Scientist: The target is a bacterial phosphohistidine phosphatase, with this sequence: MSAKELILVRHAKSSWKNMGLDDHDRPLNERGRRNAPEMGEKLKRQGINPDIVFTSTALRAVATAKIICEKLCFPFDQIIHETGMYHADVSEWLGFIGGLDDQWGSVMAFGHNPGLTELVTDVWGLPVANIPTCGVVSLTFSRKVWAEAVLAGPVTASFDYPKNKSAVPKVLA

The starting minibinder is: MPRLSSVFRKPARMVRWLLRMMGWRLAEPRREDGYTVLDAVSRRGYRLRFYVSSRDWAYVYPLN

Modelled complex:
């Protein structure tokens, strides 16, 4: 149906409780540990089945990715830890997505705000005020090459998040 | 400009901005049949050609 699919996930809520930890090493808080498996179940119900998964190296992103991938039955040892995703800005996101292997039809990536929100709003004009923690934007593209897909922009977009009371994601486009 | 329909079109300044953000290399512009032609190559060697109209619309064609 679509030539390319991109599933963008903001990490689940993290803890500021331990003031001695570097930002990179902050763990999920209790709400984040609750919301991540719930979102994993939502994504499984939506039929999300990525060919490959990337995550920021931040502990909170890796933890979110593992919890969600468990629900999706995606093997933990196949999750790619990508240093360039740690607080990636729009430029870094565009370069990453445009350089993806064209044989991958469905890619899931776990990252941070503000870069995630800015990518979908500023580059692709999607009507999302903010991607909350553990929020998910699912995008499809008509182009068969990732470089072309980024330039053309998505043809469908949907948005889901922990507090969404609907059984289905919100349609953005 | 090819007789086949373009892959897609975008305002030229947005295309240039996106290409720079993605790290693509741009060749020197040239004139062809009333268009400015820009060839771009990705870091992985994927090639696109852009025909830019006088109204600053870029029409995008793959070269691979």
């Amino acid at each position: 149906m679509s030539a390319k699919e991109l599933i963008l996930v903001r990490h689940a809520k993290s803890s500021w409780k331990n003031m001695g930890l570097d930002d990179h090493d902050r763990p999920l808080n209790e709400r984040g540990r609750r919301n991540a498996p719930e979102m994993g179940e939502k994504l499984k119900r939506q039929g999300i089945n990525p060919d490959i998964v990337f995550t920021s190296t931040a502990l909170r992103a890796v933890a979110t990715a593992k919890i969600i991938c468990e629900k999706l039955c995606f093997p933990f040892d196949q999750i790619i830890h990508e240093t360039g995703m740690y607080h990636a800005d729009v430029s870094e996101w565009l370069g990453f997505i445009g350089g993806l292997d064209d044989q991958w039809g469905s890619v899931m990536a776990f990252g941070h705000n503000p870069g995630l929100t800015e990518l979908v709003t500023d580059v692709w004009g999607l009507p999302v005020a903010n991607i909350p923690t553990c929020g998910v934007v699912s995008l499809t593209f008509s182009r068969k090459v990732w470089a072309e897909a980024v330039l053309a922009g998505p043809v469908t977009a949907s948005f889901d998040y922990p507090k969404n009371k609907s059984a289905v994601p919100k349609v953005l486009a | 400009m090819p007789r086949l329909s373009s892959v897609f079109r975008k305002p030229a300044r947005m295309v240039r901005w996106l290409l720079r953000m993605m790290g693509w290399r741009l060749a020197e512009p040239r004139r062809e049949d009333g268009y400015t032609v820009l060839d771009a190559v990705s870091r992985r060697g994927y090639r696109l050609r852009f025909y830019v109209s006088s109204r600053d619309w870029a029409y995008v064609y793959p070269l691979n």

All structures and binding effects discussed here are computed predictions, not measurements.

The first mutant has leucine in place of Phe50 and isoleucine in place of Pro62, binder residues that only graze the target's Leu151 and Glu148, respectively. What happens?

Colleague: It is predicted to bind more weakly than the starting design, which remains our reference. No reliable binding geometry emerges. Such faint original contacts explain little, though both residues might support the binder's strands.

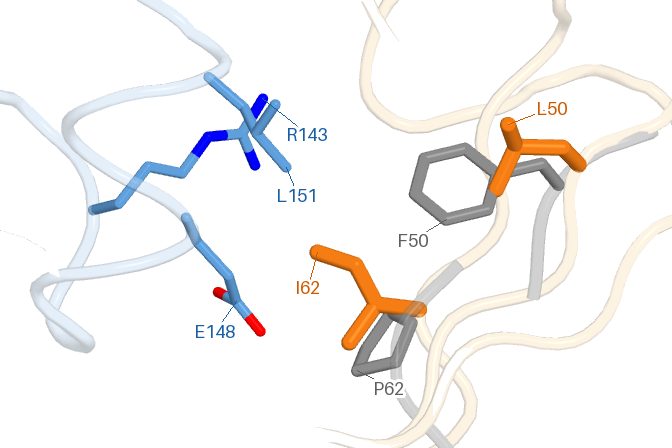
Isoleucine in place of Pro62 and leucine in place of Phe50, with old side chains gray, new ones orange, and target Arg143, Glu148 and Leu151 blue. Throughout, dashed lines are the polar contacts of just the one model drawn; only those that persist from model to model count as bonds in the text.

Scientist: What about tryptophan in place of Phe8, and leucine in place of both Met21 and Arg44? On the target, Phe8 touches Leu151 and Ala152, Met21 meets Val90, Ser91 and Leu94, and Arg44 hydrogen-bonds to the backbone of Gly99 and Leu100.

Colleague: Predicted binding is weaker than the reference's, and the new contacts are uncertain. Leucine cannot make arginine's side-chain hydrogen bonds, but any of these swaps could be responsible.

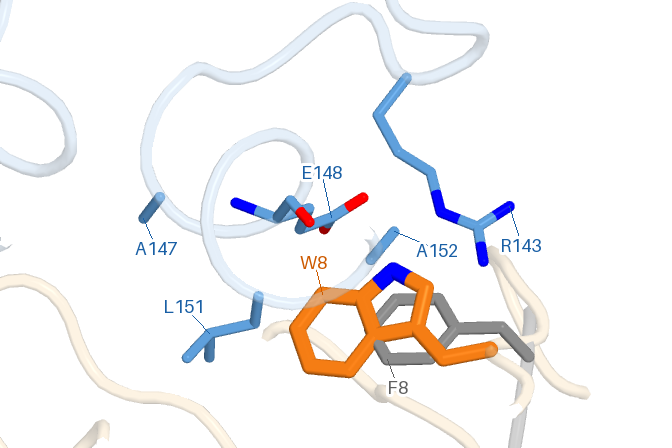
Tryptophan in place of Phe8, with target Leu151 and Ala152.

Scientist: Take leucine in place of Val7, tyrosine in place of Phe8 and isoleucine in place of Leu19. Val7, on the first strand, lies against target Arg143; the others share target Leu151.

Colleague: This mutant is predicted to bind more weakly, with no dependable placement. Even conservative swaps may disturb the fit around Leu151: tyrosine adds a hydroxyl, and isoleucine branches nearer the backbone.

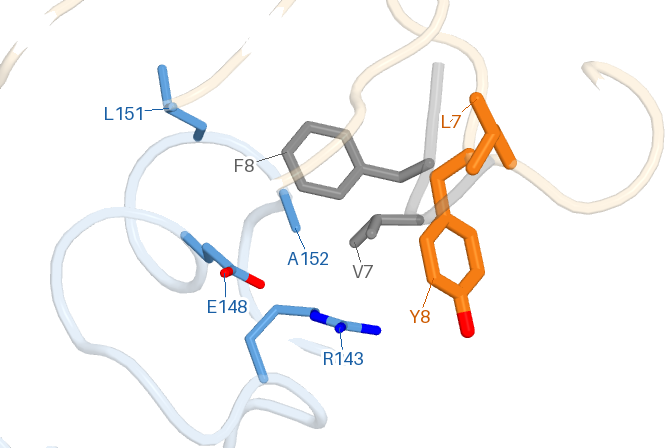
Tyrosine in place of Phe8 and leucine in place of Val7, overlaid on the reference pose near target Arg143 and Leu151.

Scientist: And leucine in place of Lys10, with methionine in place of Trp24? Both sit in loops, where Lys10 hydrogen-bonds to the backbone of target Ala152 and Trp24 rests on target Ala147.

Colleague: Weaker binding is predicted. The arrangement is unresolved, but losing lysine's hydrogen-bond donor or tryptophan's broad ring could plausibly loosen it.

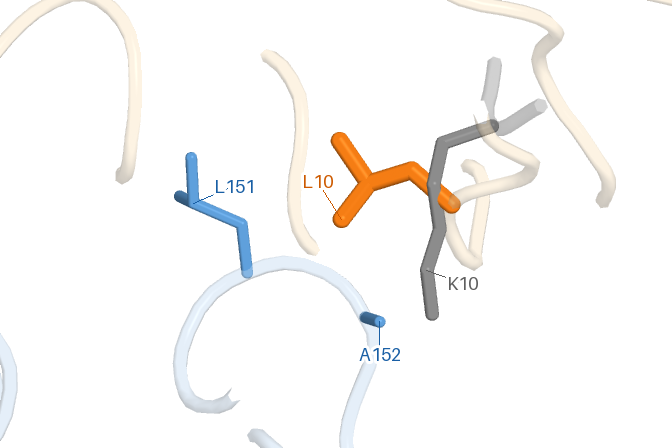
Leucine in place of Lys10, with target Leu151 and Ala152.

Scientist: Next is glutamate in place of both Val7 and Arg47, plus leucine in place of Met22. Val7 touches target Arg143, Arg47 has no lasting partner, and Met22 nestles among target Leu94, Ala147, Val150 and Leu151.

Colleague: It is expected to bind more weakly, and where it sits is unclear. Flexible methionine may suit that hydrophobic patch better than branched leucine, although the added negative charges could also matter.

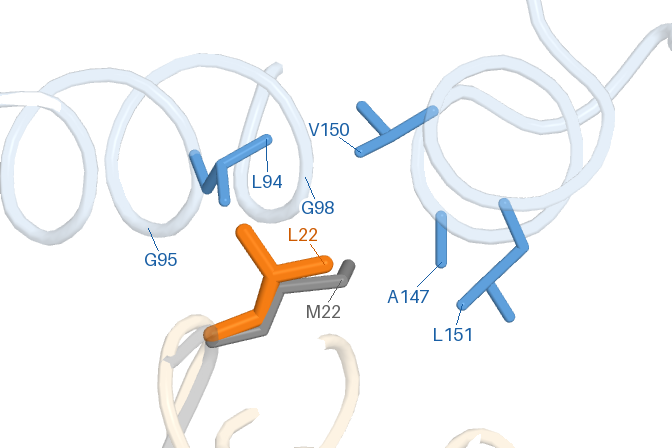
Leucine in place of Met22, overlaid on the reference pose near target Leu94, Ala147, Val150 and Leu151.

Scientist: How about tyrosine in place of Lys10 and methionine in place of Tyr46? Lys10 bonds to target Ala152, while Tyr46, on the fourth strand, touches target Val145 and hydrogen-bonds to target Glu148.

Colleague: The prediction is weaker binding, without a trustworthy picture of the complex. Both original hydrogen bonds may be lost.

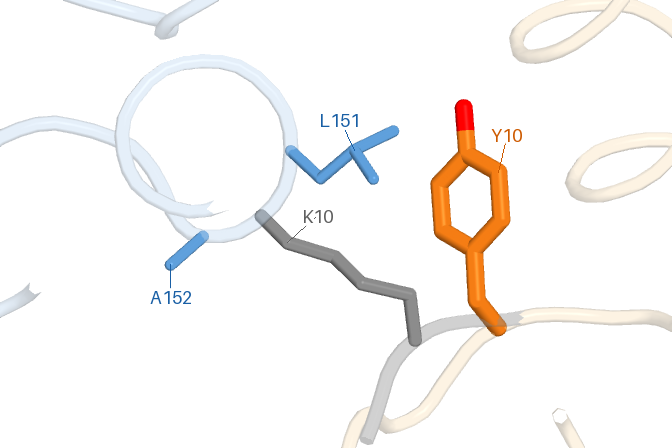
Tyrosine in place of Lys10, overlaid on the reference pose near target Leu151 and Ala152.

Scientist: Consider arginine in place of Leu18, valine in place of Met22 and lysine in place of Arg44. The first two reach from the binder's helix to target Leu94 and Leu151; Arg44 bonds to target Gly99 and Leu100.

Colleague: That combination is predicted to bind more weakly. Its contacts cannot be assigned, but putting a charge against hydrophobic residues while shortening a neighbour is probably costly.

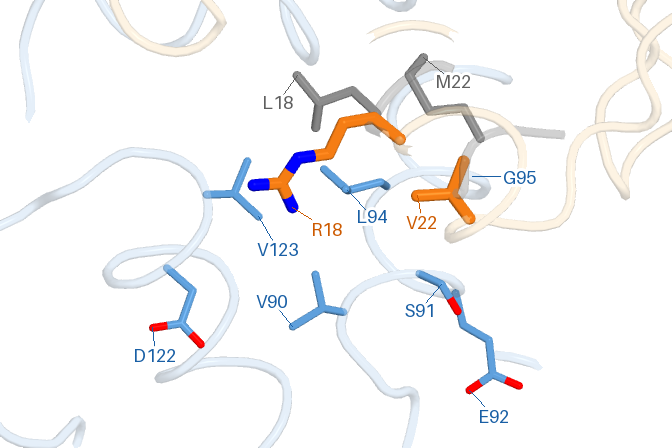
Valine in place of Met22 and arginine in place of Leu18, with target Leu94, Gly95 and Val123.

Scientist: Suppose arginine in place of Leu18 comes with glutamate in place of both Met21 and Tyr46. Leu18 and Met21 share target Leu94, and Tyr46 bonds to target Glu148.

Colleague: Modelled binding weakens, and no clear docking emerges. Charges may be unwelcome beside Leu94, and the new Glu46 could repel target Glu148.

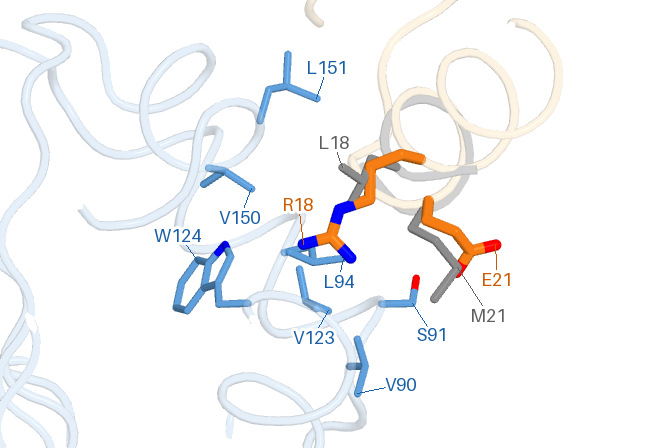
Arginine in place of Leu18 and glutamate in place of Met21, overlaid on the reference pose near target Ser91, Leu94 and Leu151.

Scientist: What of tyrosine in place of Lys10, glutamine in place of Arg44 and alanine in place of Tyr46? The originals hydrogen-bond to the target at Ala152, at Gly99 and Leu100, and at Glu148, respectively.

Colleague: This one is predicted to bind more weakly, its position left in doubt. Disturbing several polar anchors together is a possible cause, though none can be singled out.

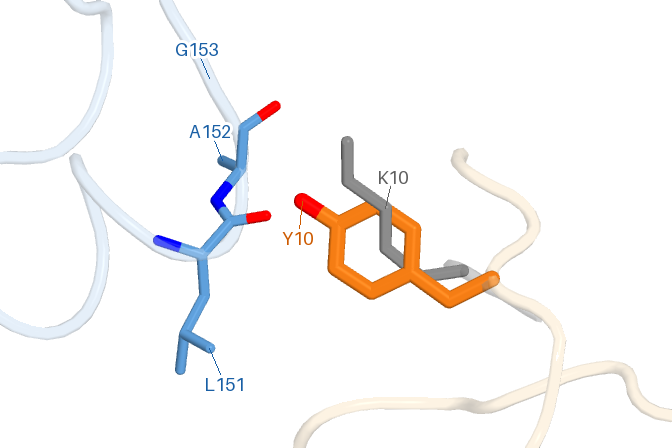
Tyrosine in place of Lys10, overlaid on the reference pose near target Leu151, Ala152 and Gly153.

Scientist: And histidine in place of Met21, with methionine in place of Tyr46? Met21 covers target Val90, Ser91 and Leu94; Tyr46 meets target Val145 and Glu148.

Colleague: Binding is computed to be weaker, with no settled geometry. Histidine's ring may fit poorly, or tyrosine's hydroxyl may be missed.

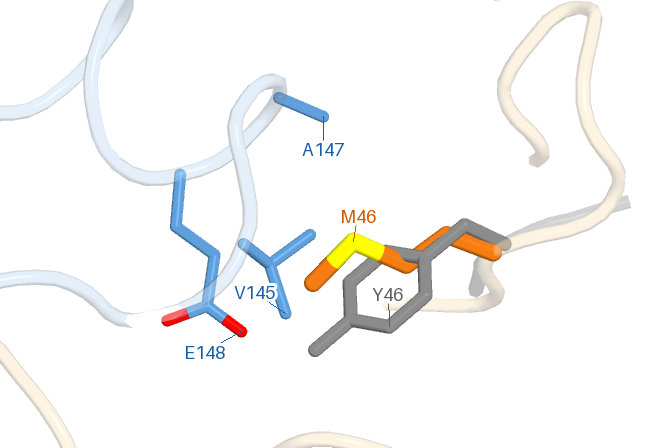
Methionine in place of Tyr46, overlaid on the reference pose near target Val145, Ala147 and Glu148.

Scientist: Take arginine in place of Lys10 and asparagine in place of Leu48. Lys10 bonds to the backbone of target Ala152, and Leu48, on the fourth strand, leans on target Glu148.

Colleague: The mutant is predicted to bind more tightly and becomes the reference, carrying both swaps. Arg10 hydrogen-bonds to the backbone of target Val123, Val150 and Leu151 and lies against Leu151, while Asn48 only brushes Glu148.

The binder's helix changes partners too. Trp17 trades target Val123 for Leu94, Leu18 gains target Val123, Met22 loses target Leu151, and Met21's backbone bond moves from target Ser91 to Gly95. Arginine's branched tip can engage several carbonyls at once, which may explain the gain, though neither swap appears alone.

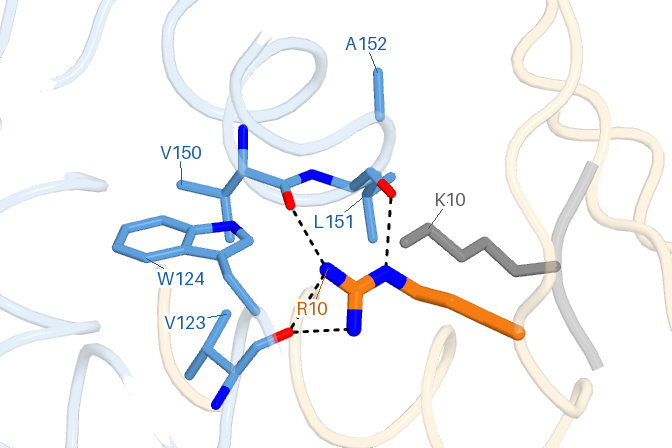
Arginine in place of Lys10, with target Val123, Val150, Leu151 and Ala152.

Scientist: Now alanine in place of Ser5, arginine in place of Met14 and phenylalanine in place of Met21? Ser5 grazes target Arg143, Met14 skims target Asp122 and Val123, and Met21 meets target Ser91, Leu94 and Gly95.

Colleague: It is predicted to bind far more weakly than the new reference and cannot be placed reliably. Phenylalanine may crowd Ser91 and Leu94, or Arg14 may disturb the binder's Arg10 near Val123.

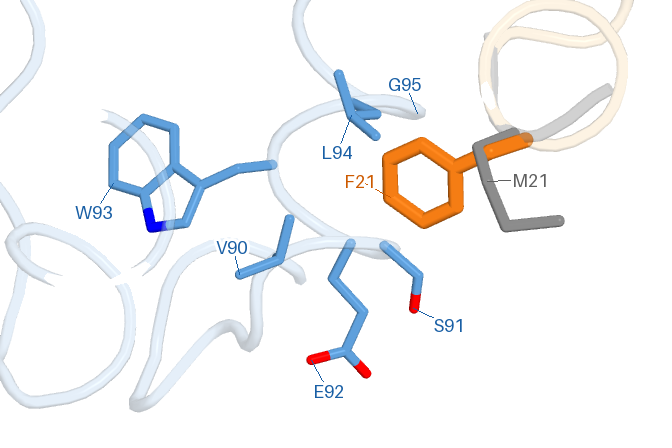
Phenylalanine in place of Met21, overlaid on the reference pose near target Ser91, Leu94 and Gly95.

Scientist: What about glutamine in place of Ser6 and threonine in place of Leu19? Ser6 just reaches target Arg143, and Leu19 presses on target Leu151.

Colleague: Predicted binding is much weaker, leaving the contacts unknown. Threonine is smaller, more polar and less favorable in helices, so it may undermine both packing and fold; the other swap could contribute.

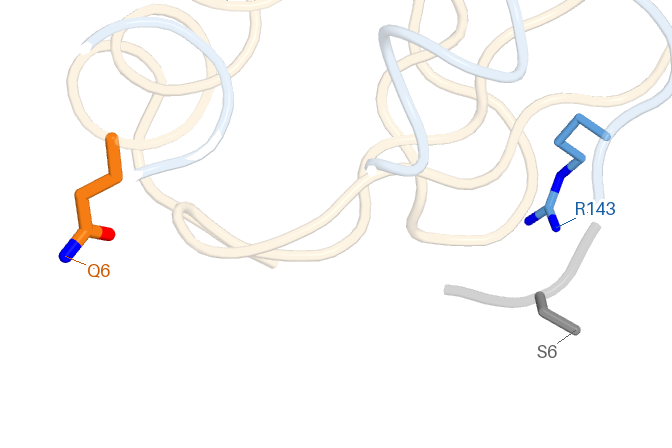
Glutamine in place of Ser6, overlaid on the reference pose near target Arg143.

Scientist: And phenylalanine in place of Met14, with lysine in place of Pro62? Met14 lightly touches target Asp122 and Val123, as Pro62 does target Glu148.

Colleague: The pair is predicted to bind far more weakly, with no convincing arrangement. Those marginal contacts do not explain so large a loss.

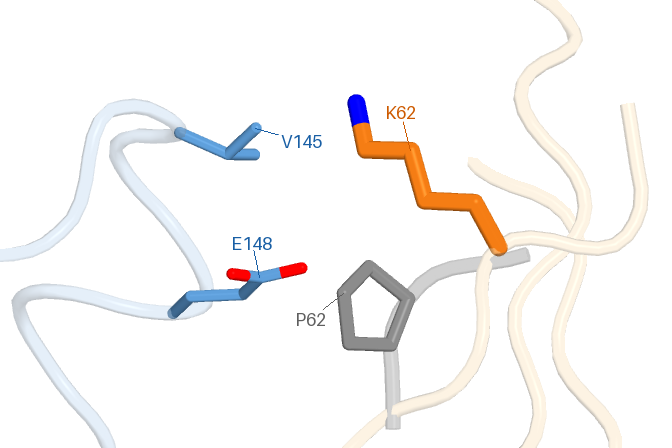
Lysine in place of Pro62, overlaid on the reference pose near target Val145 and Glu148.

Scientist: Consider proline in place of Leu4, valine in place of Leu26 and leucine in place of Asn48. The first two are loop residues without regular target contacts; Asn48 brushes target Glu148.

Colleague: This mutant is predicted to bind far more tightly, and all three swaps enter the reference. The restored Leu48 rests against Glu148, while Pro4 and Val26 find no consistent partner. Binder Tyr46 gains contact with target Val145, and binder Arg43 loses a bond to target Gly95's backbone.

Leucine may cover the carbon stretch of Glu148 better, which would suggest that Arg10 helped earlier despite Asn48. The loop swaps could also help indirectly.

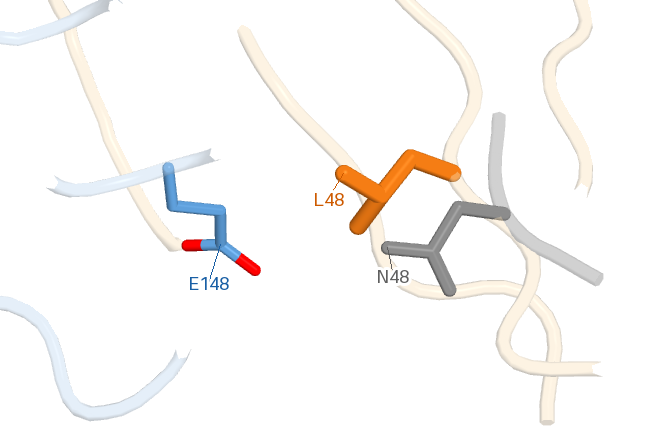
Leucine in place of Asn48, with target Glu148.

Scientist: Next is asparagine in place of Met21 and glycine in place of Asp33. Met21 touches target Ser91 and Leu94 and bonds backbone to backbone with target Gly95; Asp33, in a loop, has no stable target contact.

Colleague: Tighter binding is predicted, so this becomes the reference. Asn21 keeps those contacts and adds a hydrogen bond to Ser91, while Gly33 stays unengaged. Binder Ser5 loses a backbone bond to target Arg143, and Tyr46 leaves target Val145. A small amide probably suits Ser91's hydroxyl, though glycine could also ease its loop.

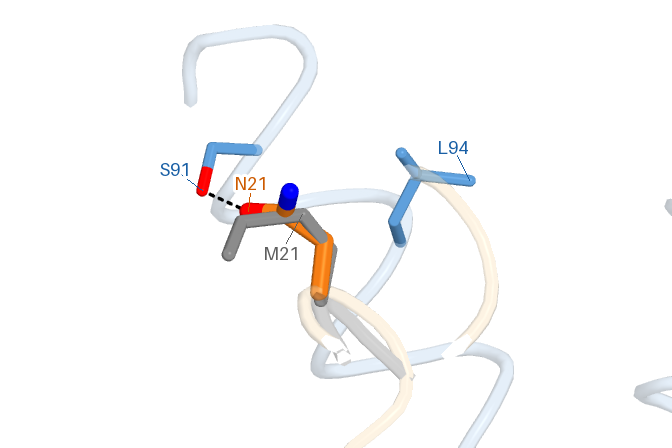
Asparagine in place of Met21, with target Ser91 and Leu94.

Scientist: How about lysine in place of Arg10, methionine in place of Asn21 and valine in place of Ala58? Arg10 bonds to target Val123, Val150 and Leu151, and Asn21 to target Ser91. Ala58, on the fifth strand, lacks a steady partner.

Colleague: It is predicted to bind more weakly, so the reference stands. Lys10 still touches Leu151 but lacks the backbone bonds, Met21 keeps Asn21's contacts except the Ser91 hydrogen bond, and Val58 adds none. Binder Ser5 and Ser6 gain bonds to target Glu148, and Tyr46 regains target Val145, apparently without making up for the losses.

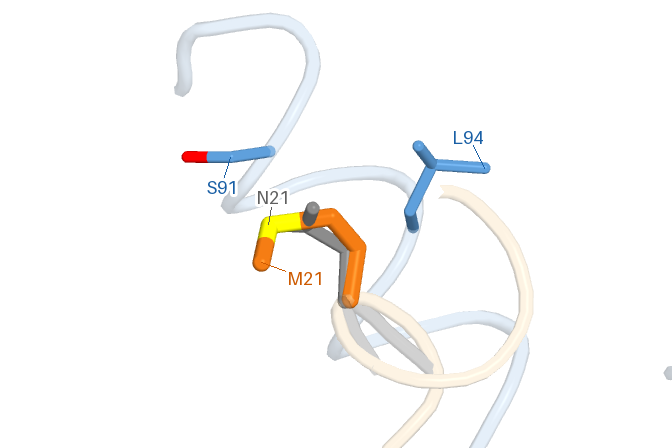
Methionine in place of Asn21, with target Ser91 and Leu94.

Scientist: Which design comes out best overall?

Colleague: The one with Pro4, Arg10, Asn21, Val26 and Gly33, and leucine back at position 48. It is predicted to bind far more tightly than the start, with a confidently modelled interface. Its sequence is: MPRPSSVFRRPARMVRWLLRNMGWRVAEPRREGGYTVLDAVSRRGYRLRFYVSSRDWAYVYPLN

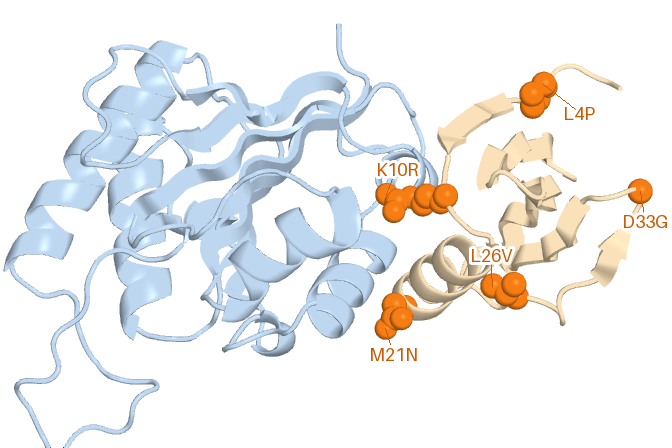
The whole final complex, with the target pale blue, the binder pale orange and side chains that differ from the start as orange spheres.

Scientist: So what does this target want from a binder?

Colleague: The predictions favor hydrophobic cover for the target's helices. Binder Trp17, Leu18 and Met22 gather around target Leu94; Phe8, Leu18, Leu19 and Phe50 surround target Leu151; Trp24 meets target Ala147; and Leu48 lies along target Glu148.

They also favor well-placed hydrogen bonds: arginine at binder position 10 for the backbone of target Val123, Val150 and Leu151, and a small amide at 21 for target Ser91. Binder Ser6 adds a bond to target Arg143.

They disfavor mutants with a charge at 18, branched side chains at 22, rings at 21, or replacements for Phe8, Leu19 or Tyr46. Even lightly touching Met14 and Pro62 deserve care. Because every mutant combines swaps, each preference at a single position remains an inference.